# Recognition of a Listeria DUF3284 Domain by a Nanobody: A Case Study

Target, the DUF3284 domain-containing protein from Listeria (possibly one domain of a longer chain): MIPIKKIHLFLDKFFGEIQNYTEKDYGKRFDGIENMANESILQEMKGAGSEVETASHNIEFENKLTGLTVYQDREKPLHFFIKMELEYHTKTFENKSYFLAEVTLQKQKEDYFMTNYTALGSIQQTTEA

Starting binder, a nanobody numbered sequentially along the chain shown: QVQLVESGGGSVQAGGSLRLSCAASGSTSGISVYGWFRQAPGKEREGVAALLVSSGREYYADSVKGRFTVSLDNAKNTVYLQMNSLKPEDTALYYCAAYPRDPSGGRPRELDMYWGQGTQVTVSA

Folding the sequences together gives this model.
Amino acid sequence: MIPIKKIHLFLDKFFGEIQNYTEKDYGKRFDGIENMANESILQEMKGAGSEVETASHNIEFENKLTGLTVYQDREKPLHFFIKMELEYHTKTFENKSYFLAEVTLQKQKEDYFMTNYTALGSIQQTTEA
Amino acid sequence: QVQLVESGGGSVQAGGSLRLSCAASGSTSGISVYGWFRQAPGKEREGVAALLVSSGREYYADSVKGRFTVSLDNAKNTVYLQMNSLKPEDTALYYCAAYPRDPSGGRPRELDMYWGQGTQVTVSA
Repeated sequence: MIPIKKIHLFLDKFFGEIQNYTEKDYGKRFDGIENMANESILQEMKGAGSEVETASHNIEFENKLTGLTVYQDREKPLHFFIKMELEYHTKTFENKSYFLAEVTLQKQKEDYFMTNYTALGSIQQTTEA
Repeated sequence: QVQLVESGGGSVQAGGSLRLSCAASGSTSGISVYGWFRQAPGKEREGVAALLVSSGREYYADSVKGRFTVSLDNAKNTVYLQMNSLKPEDTALYYCAAYPRDPSGGRPRELDMYWGQGTQVTVSA
């Protein structure tokens, strides 16, 4: 039996650190999760976010992880598909989106460690003009 | 741009089986994930199953794993949900959904999930 509640808690912590941020702490998103995944995964995620533009420090923004759904692979016990629900806003803009990914975890004693991460894309529900 | 039409719903007694179909038409080559969702009266819509098009991997909610099977017939652009060992708790309006692939990888434009209109499944004790 897969301890799905423990898995969900691990993923909530991991993606909560990455997806809950403001302009003030965006650069620190990975500080609390360095021991939760392979370095190559963390570097990939850091590179994908590098254009969230330290140059745009002049605006206030916030991103929130408002939901996380975990689905189990049919056969492989530590392989998951996840759907993240995200809300992003600034003073003048608001957006809700879904982010989809596959993750693979490895059990380490009583905790977990991410060994594979594949981003499948995001779906934006942007406000129409 | 993508239309999804569900069919195959109906009434069945507990322990029975049903097979739902979701015919996809339009620009289906850009779909990365097909999903099945359900919503029972008075409850939030919940994910049931997902199928990743590129890998063929199947994923399931804990509540249906081992009883439900999602599949895709590429030739017909039709997604199926085989539901076995049905329980009264499975009673819901079932929706097919499709997630488009984000070709940019980082800054998606105006993209929505595609949804069907739903098909009712009723499981009596």

The structures and outcomes described here are all computed: the verdicts rest on predicted interface scores, not on measured affinities.

## Trial 1: Leucine 52, aspartate 102, glutamate 110 and methionine 113

The substitutions are leucine 52 to isoleucine in CDR2, and aspartate 102 to serine, glutamate 110 to valine and methionine 113 to leucine in CDR3. In the starting binder, Leu52 lies against the target's Phe81, Glu102 and Leu120. Asp102 rests on target Gly121, Glu110 only grazes Thr126, and Met113 sits against Tyr98 and Ile123.

The variant scores level with the baseline, which stays as it was. Ile52 keeps Phe81 and Glu102 but loses Leu120. Ser102 has only slight contact with Leu120 and Gly121, Val110 now rests on Gln124, and Leu113 keeps Ile123 but not Tyr98. Elsewhere in the binder, Leu111 gains a backbone hydrogen bond with target Ser122, while Val33 loses Phe81 and Pro100 loses Ile123. These small gains and losses probably offset one another.

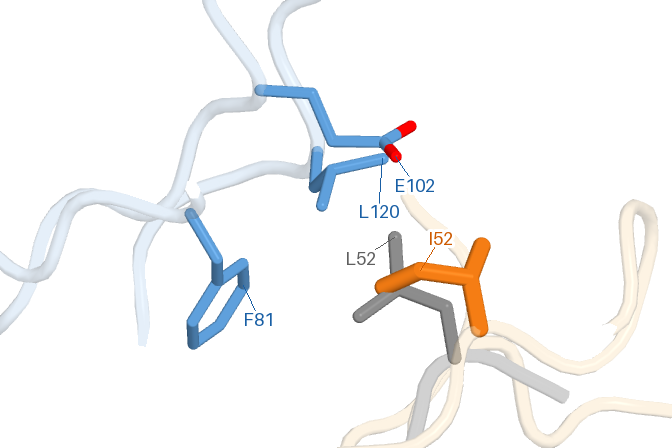
Leucine 52 to isoleucine, with the old side chain in gray, the new one in orange and target residues Phe81, Glu102 and Leu120 in blue. Here and below, any dashes link polar atoms that lie close in one sampled model; the text follows the consensus of the predictions, so the two can differ.

## Trial 2: Leucine 111

The single substitution is leucine 111 to glutamine, in CDR3. Leu111 meets the target through its backbone, which hydrogen-bonds with the backbone of Gln124.

No real difference in predicted binding follows, and leucine stays in the baseline. Gln111 makes the same backbone hydrogen bond. Because that bond does not depend on the side chain, the exchange of an apolar group for a polar one probably matters little in this pose.

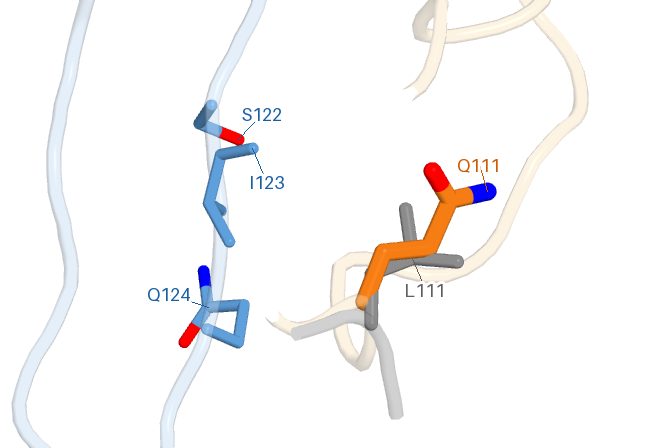
Leucine 111 to glutamine, shown with target residues Ser122, Ile123 and Gln124.

## Trial 3: Leucine 52 and aspartate 112

Two substitutions are made together: leucine 52 to threonine in CDR2 and aspartate 112 to lysine in CDR3. Leu52 contacts target Phe81, Glu102 and Leu120. Asp112 comes only lightly near Ile123, Gln124 and Gln125.

The pair is a far poorer predicted binder, so neither substitution is kept. The model finds no reliable arrangement for the variant, and its new contacts cannot be read. Threonine is smaller and more polar than leucine, which may weaken the apolar contact with Phe81 and Leu120, but the share due to Lys112 is unknown.

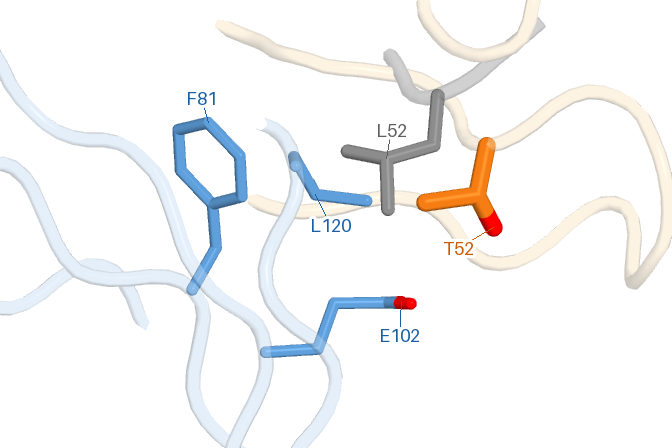
Leucine 52 to threonine, shown with target residues Phe81, Glu102 and Leu120.

## Trial 4: Tyrosine 99 and aspartate 102

Both substitutions fall in CDR3: tyrosine 99 to arginine and aspartate 102 to glutamate. Tyr99 lies against the target's Leu100 and Ile123, two apolar side chains, while Asp102 touches Gly121.

Together they are expected to hurt binding badly, and the baseline is unchanged. Again the predicted complex is too uncertain to give contacts. A likely contributor is the placing of a charged arginine where an aromatic ring had met leucine and isoleucine. Glu102 keeps the charge of Asp102 on a longer side chain, and its effect cannot be separated.

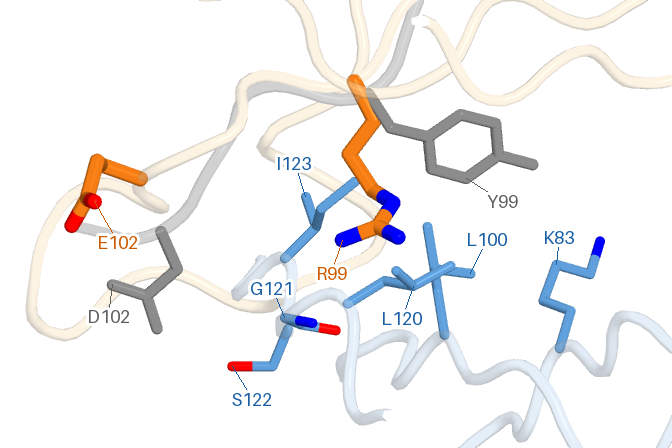
Tyrosine 99 to arginine and aspartate 102 to glutamate, laid onto the earlier design's pose, with target residues including Leu100, Gly121 and Ile123.

## Trial 5: Alanine 50 and tyrosine 59

The CDR2 substitutions are alanine 50 to serine and tyrosine 59 to glutamine. Ala50 touches target Phe81. Tyr59 has a much wider reach: it lies across Tyr71, Gln72, Asp73, Phe80, Phe81 and Glu102, and hydrogen-bonds to Glu102.

The variant scores far below the baseline, which carries on with Ala50 and Tyr59. No dependable pose emerges. Glutamine is polar but has no aromatic ring, so it probably cannot replace tyrosine's broad contact with this surface. Whether Ser50 adds to the loss is not shown.

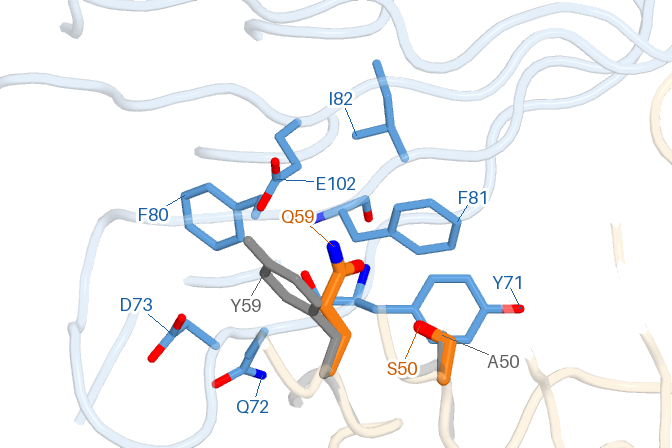
Tyrosine 59 to glutamine and alanine 50 to serine, laid onto the earlier design's pose, with target residues including Tyr71, Phe81 and Glu102.

## Trial 6: Leucine 52, tyrosine 59, arginine 109 and methionine 113

Here leucine 52 to threonine and tyrosine 59 to histidine change CDR2, while arginine 109 to lysine and methionine 113 to valine change CDR3. Leu52 and Tyr59 hold the contacts already described, both including target Phe81 and Glu102. Arg109 passes close to Gln124, and Met113 lies against Tyr98 and Ile123.

This combination is predicted to bind much worse, and none of it is carried forward. The modelled interface is not trustworthy enough to interpret. Histidine has a smaller ring than tyrosine and threonine a smaller side chain than leucine, so lost contact area is a plausible cause. Four simultaneous changes prevent a firmer assignment.

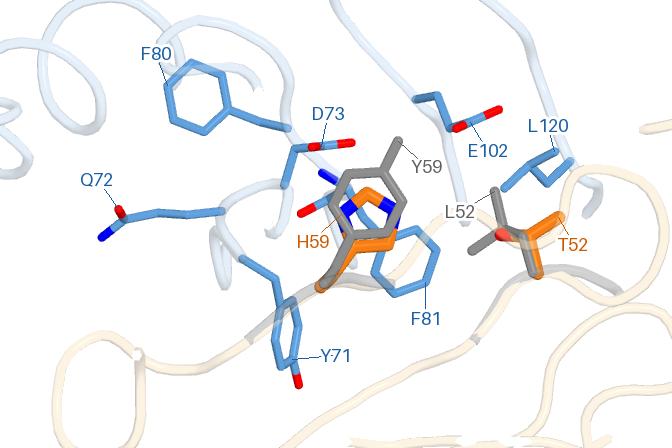
Tyrosine 59 to histidine and leucine 52 to threonine, laid onto the earlier design's pose, with target residues including Phe81, Glu102 and Leu120.

## Trial 7: Serine 32 and glycine 105

The substitutions are serine 32 to valine in CDR1 and glycine 105 to lysine in CDR3. Neither original residue has a steady contact with the target.

The variant is a better predicted binder, and Val32 and Lys105 both enter the baseline. Val32 comes lightly against target Leu120, a plausible apolar pairing. Lys105 still has no steady contact, and Pro100 loses its firm contact with Ile123. The contacts therefore do not account for the gain, nor do they show which substitution matters.

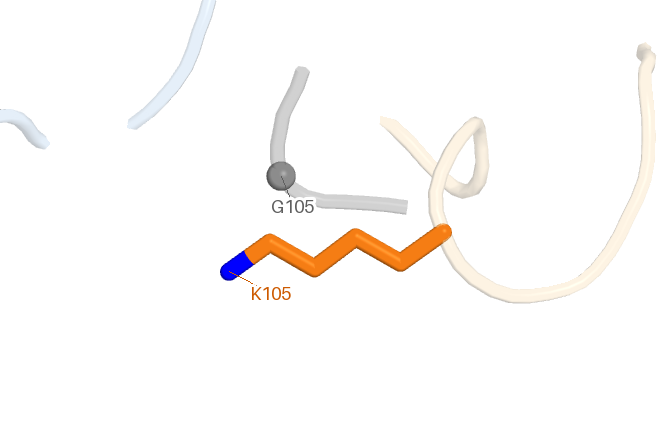
Glycine 105 to lysine, with the old binder laid onto the new pose and no target residue close enough to be drawn.

## Trial 8: Valine 32, valine 33, tyrosine 59 and proline 100

Valine 32 to methionine and valine 33 to tryptophan alter CDR1, tyrosine 59 to methionine alters CDR2, and proline 100 to lysine alters CDR3. Val32 lightly touches target Leu120, Val33 rests on Phe81, Tyr59 has its broad contact and its hydrogen bond to Glu102, and Pro100 is only marginally near Ile123.

The result falls far below the baseline, and all four original residues remain. The pose shifts. Trp33 reaches both Phe81 and Leu120, but Met32 and Lys100 have no steady contact. Met59 keeps Tyr71, Gln72, Asp73 and Phe81 while losing Phe80, Glu102 and the hydrogen bond. Arg57 moves onto Lys76 and loses its salt bridge with Glu102, Leu52 loses Leu120, and Asp62 loses its hydrogen bond to Gln72; Arg109 gains a backbone hydrogen bond with Ser122. Methionine lacks tyrosine's hydroxyl and ring, which probably contributes to the loss.

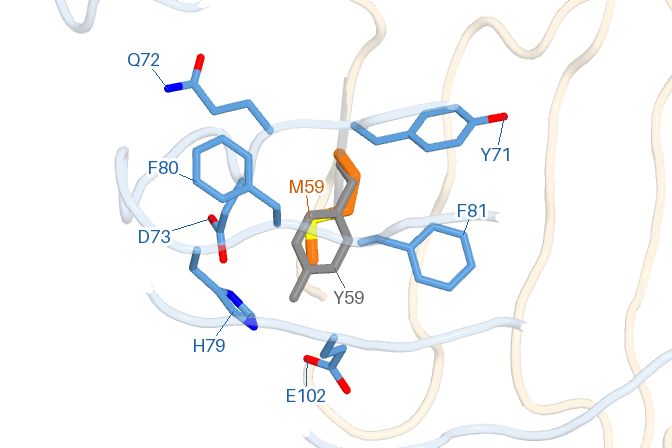
Tyrosine 59 to methionine, shown with target residues including Tyr71, Phe80, Phe81 and Glu102.

## Trial 9: Arginine 109

Arginine 109 to leucine is the only substitution. In the baseline, this CDR3 arginine has no steady contact with the target.

Leucine is expected to help, and it joins the baseline. The pose shifts, and the backbone of Leu109 now hydrogen-bonds with the backbone of target Ser122. Since the leucine side chain does not make that bond, the benefit may come from the loop's new placement rather than from a direct side-chain contact.

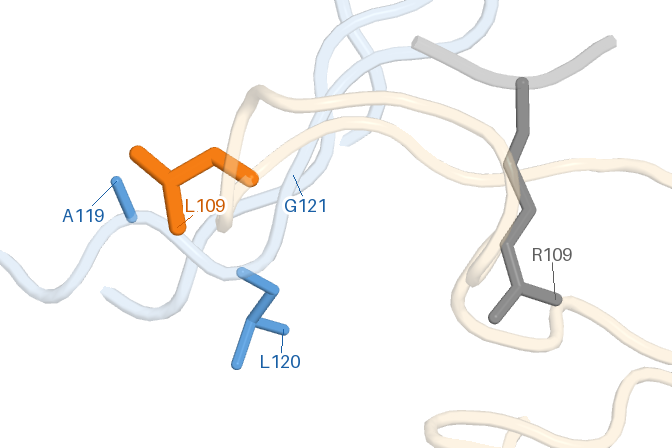
Arginine 109 to leucine, with the old binder laid onto the new pose and target residues Ala119, Leu120 and Gly121.

## Trial 10: Glutamate 110 and methionine 113

Two CDR3 substitutions from the first trial return without their former companions: glutamate 110 to valine and methionine 113 to leucine. Glu110 now rests on target Gln124, and Met113 on Tyr98 and Ile123.

Predicted binding drops sharply, and the baseline keeps Glu110 and Met113. Val110 has no steady contact, and Leu113 retains Tyr98 but not Ile123. Leu109 and Leu111 both lose backbone hydrogen bonds with Ser122, and Leu111 also leaves Gly121, while Asp112 gains contact with Thr126. The lost backbone bonds probably matter, though the separate effects of the two substitutions remain unresolved.

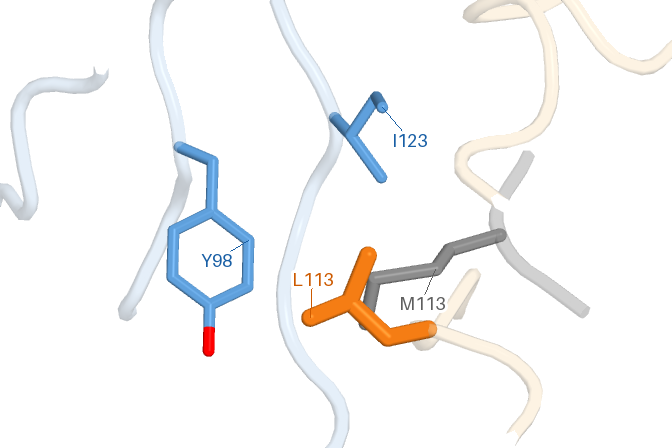
Methionine 113 to leucine, shown with target residues Tyr98 and Ile123.

## Trial 11: Tyrosine 59 and tyrosine 99

Tyrosine 59 to lysine in CDR2 is paired with tyrosine 99 to phenylalanine in CDR3. Tyr59 spans the target surface from Tyr71 to Glu102, with a hydrogen bond to Glu102. Tyr99 lies against Leu100 and Ile123.

The double variant is a far poorer predicted binder, and both tyrosines stay. Its pose is too doubtful for contacts to be listed. Lysine offers a positive charge near acidic residues but no aromatic ring, which may be the more serious lack. Phenylalanine keeps the ring and loses only the hydroxyl, yet this pairing cannot show whether position 99 tolerates it.

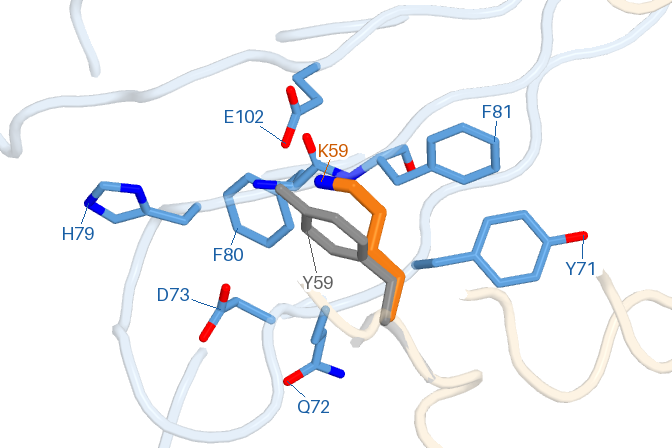
Tyrosine 59 to lysine, laid onto the earlier design's pose, with target residues including Tyr71, Asp73, Phe81 and Glu102.

## Trial 12: Glutamate 110 and leucine 111

The neighbouring CDR3 substitutions are glutamate 110 to tyrosine and leucine 111 to asparagine. Glu110 rests on target Gln124. In this baseline, Leu111 contacts Gly121 and Ile123 as well as forming a backbone hydrogen bond with Ser122.

The pair is predicted to bind worse, by a plain margin, and is set aside. The pose shifts: Tyr110 lies only marginally near Lys96, Asn111 has no steady contact, and Leu109 loses its backbone bond with Ser122. Polar asparagine probably suits the contact with Ile123 less well than leucine. Glutamine was tolerated at 111 earlier, but in a pose where Leu111 had no such side-chain contact.

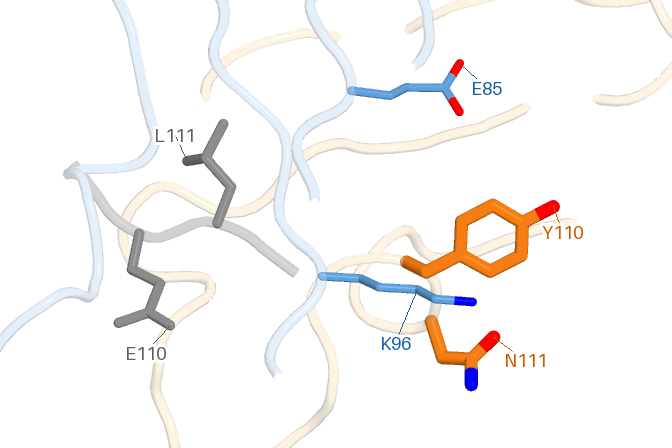
Leucine 111 to asparagine and glutamate 110 to tyrosine, with the old binder laid onto the new pose and target residues Glu85 and Lys96.

## Trial 13: Arginine 57, tyrosine 99, leucine 111 and aspartate 112

Arginine 57 to glycine changes CDR2; tyrosine 99 to isoleucine, leucine 111 to isoleucine and aspartate 112 to serine change CDR3. Arg57 forms salt bridges with target Asp73 and Glu102 and a hydrogen bond to His79, despite having the like-charged Lys76 nearby. Tyr99 meets Leu100 and Ile123, Leu111 holds Gly121, Ile123 and Ser122, and Asp112 is only lightly near Ile123.

The set scores far below the baseline, and no part of it is retained. The model gives no secure placement. Glycine cannot supply arginine's charged contacts, which offers one likely source of harm, but the other three changes may share in it.

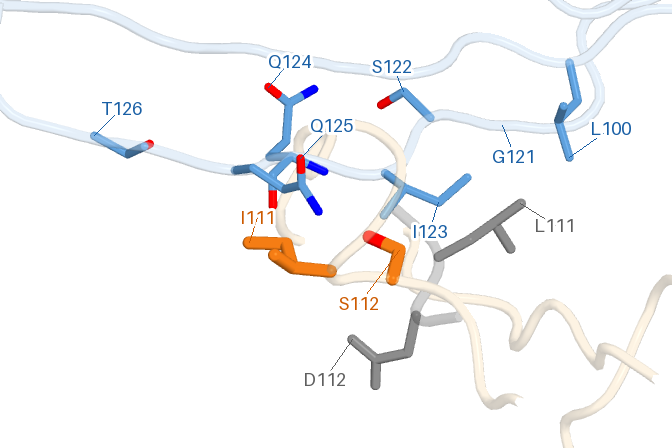
Leucine 111 to isoleucine and aspartate 112 to serine, laid onto the earlier design's pose, with target residues including Gly121, Ser122 and Ile123.

## Trial 14: Tyrosine 59

Tyrosine 59 to arginine stands alone. The tyrosine contacts target Tyr71, Gln72, Asp73, Phe80, Phe81 and Glu102, and hydrogen-bonds to Glu102.

This one substitution is expected to hurt severely, so Tyr59 remains. A credible pose is again missing. Arginine is long and could in principle pair with acidic residues, but it has no aromatic ring. The ring's contact with this mixed surface is therefore likely to be important, and here no other change clouds the result.

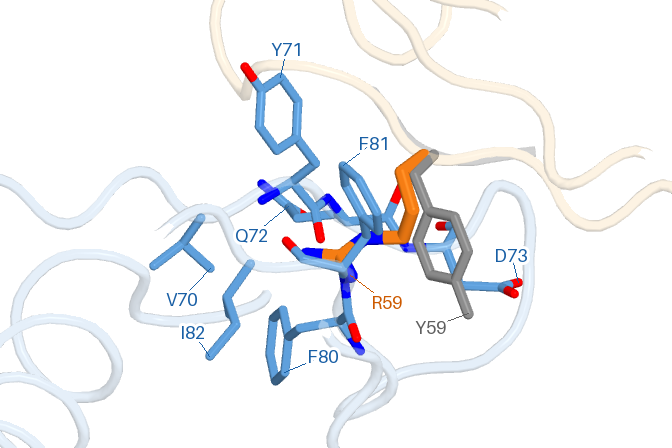
Tyrosine 59 to arginine, laid onto the earlier design's pose, with target residues including Tyr71, Asp73, Phe80 and Phe81.

## Trial 15: Valine 33, leucine 52, aspartate 102 and methionine 113

The substitutions are valine 33 to isoleucine in CDR1, leucine 52 to isoleucine in CDR2, and aspartate 102 to serine and methionine 113 to leucine in CDR3. Val33 touches target Phe81; Leu52 touches Phe81, Glu102 and Leu120. Asp102 has no steady contact in this baseline, and Met113 meets Tyr98 and Ile123.

The combination scores above the baseline, and all four substitutions are carried forward. Ile33 now reaches Phe81, Leu100 and Leu120. Ile52 keeps Phe81 and Leu120 but leaves Glu102, Ser102 remains without steady contact, and Leu113 touches Tyr98 and Ile123 only lightly. Ala61 gains Tyr71, while Arg57 loses its salt bridge with Glu102. The larger apolar side chain at 33 may help by filling more of the apolar patch, though the gain belongs to the set.

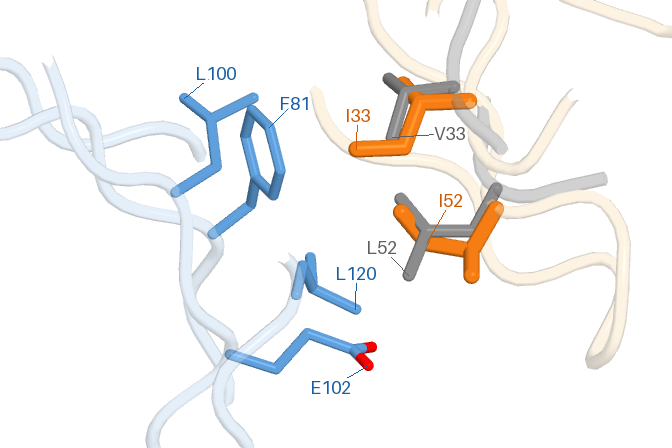
Leucine 52 to isoleucine and valine 33 to isoleucine, shown with target residues Phe81, Leu100, Glu102 and Leu120.

## Trial 16: Isoleucine 33 and isoleucine 52

Isoleucine 33 to valine restores the earlier CDR1 residue, while isoleucine 52 to arginine brings a charge into CDR2. Ile33 contacts target Phe81, Leu100 and Leu120, and Ile52 contacts Phe81 and Leu120.

The variant is predicted to bind far worse, and both isoleucines stay. Val33 keeps only Phe81. Arg52 forms a salt bridge with Glu102 and touches Leu120, but loses Phe81. The pose shifts: Arg57 moves onto Lys76, Ala61 loses Tyr71, Leu109 loses its backbone bond with Ser122, and Leu111 leaves Gly121. The new salt bridge probably does not repay the lost apolar contact.

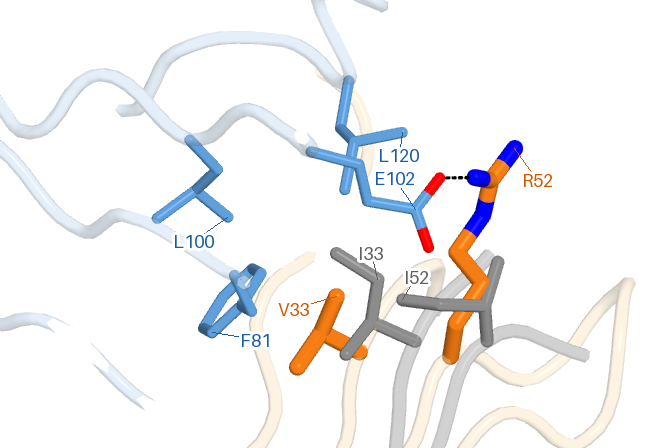
Isoleucine 52 to arginine and isoleucine 33 to valine, shown with target residues Phe81, Leu100, Glu102 and Leu120.

## Trial 17: Glutamate 58, leucine 109, glutamate 110 and leucine 113

Glutamate 58 to methionine changes CDR2, and leucine 109 to threonine, glutamate 110 to aspartate and leucine 113 to glycine change CDR3. Glu58 forms a salt bridge with target Arg74, alongside a backbone hydrogen bond with the same residue. Leu109 has its backbone bond with Ser122, Glu110 lies lightly near Ser122 and Gln124, and Leu113 near Tyr98 and Ile123.

Predicted binding is much poorer, and the baseline does not change. No usable set of contacts comes from the model. Methionine carries no charge to pair with Arg74, a probable cost, but the three CDR3 changes leave its size unknown.

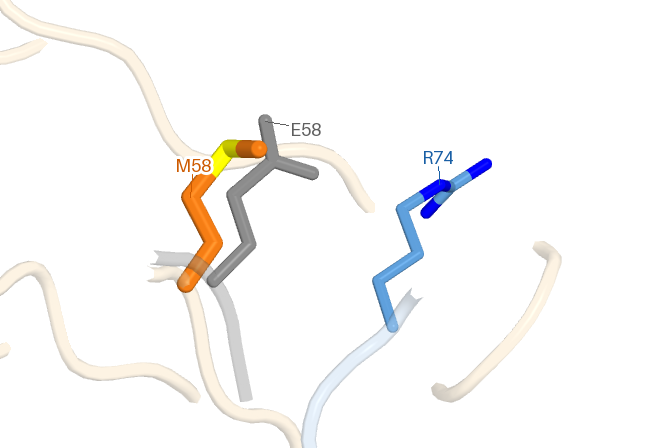
Glutamate 58 to methionine, shown with target residue Arg74.

## Trial 18: Leucine 109

Leucine 109 to arginine returns the original residue to this CDR3 position. Leu109 holds target Ser122 through a backbone hydrogen bond.

The score is essentially unchanged, and leucine stays in the baseline. Arg109 keeps the backbone bond and adds contact with Ala119, while Arg57 regains a salt bridge with Glu102. These additions bring no clear predicted advantage. With the backbone bond present in both versions, the side chain at 109 probably has limited influence in this pose.

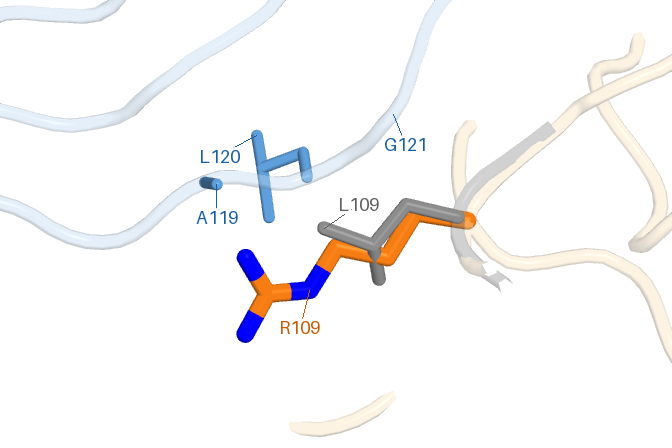
Leucine 109 to arginine, shown with target residues Ala119, Leu120 and Gly121.

## The Overall Best Design

The best design is the baseline set in Trial 15. It differs from the starting binder by Val32, Ile33, Ile52, Ser102, Lys105, Leu109 and Leu113. It is predicted to bind far better than the start, and its modelled interface is confident.

Final binder: QVQLVESGGGSVQAGGSLRLSCAASGSTSGIVIYGWFRQAPGKEREGVAALIVSSGREYYADSVKGRFTVSLDNAKNTVYLQMNSLKPEDTALYYCAAYPRSPSKGRPLELDLYWGQGTQVTVSA

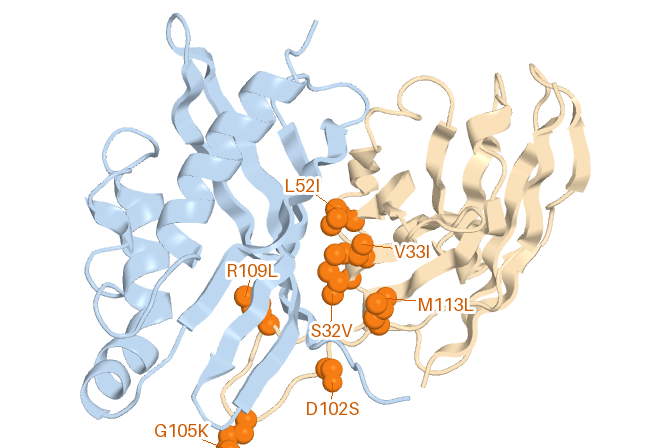
The whole final complex, with the target in pale blue, the binder in pale orange and the side chains that differ from the start as orange spheres.

## What This Target Wants from a Binder

The predictions most clearly favor tyrosine at binder position 59. Its ring covers target residues from Tyr71 to Phe81, and it hydrogen-bonds to Glu102. Glutamine, histidine, methionine, lysine and arginine all accompany large losses there, and arginine does so alone.

Positions 33 and 52 face an apolar patch around target Phe81 and Leu120. Isoleucine at both belongs to the best design, and leucine is also workable at 52. Threonine and arginine at 52 appear only in much poorer variants, so polar or charged side chains are best avoided there, although other changes came with them each time. Tyrosine is the safest choice at 99, beside Leu100 and Ile123: arginine, phenylalanine and isoleucine all occur in losing combinations, none tested alone.

At the edge, the predictions favor keeping Glu58 opposite target Arg74, though its one replacement came within a group. Arg57 can pair with Glu102, but the best design lacks that salt bridge, so it seems helpful at most. Tyr60, Asp62 and Lys65 also hold the strand around Gln72 and Asp73; they were never varied, and keeping them is simply prudent.

In CDR3, backbone hydrogen bonds from 109 and 111 to Ser122 recur in the better designs. Side chains there deserve judgment by whether the loop keeps its place: leucine and arginine score alike at 109 in the final setting, while the effect of 111 varies with the pose. Leucine at 113 and serine at 102 work within the best combination, but neither is proven helpful alone. The gain that came with Val32 and Lys105 remains largely unexplained by contacts. Overall, the predictions favor an aromatic anchor at 59, apolar side chains at 33 and 52, and charge kept to the edge, where it has a partner.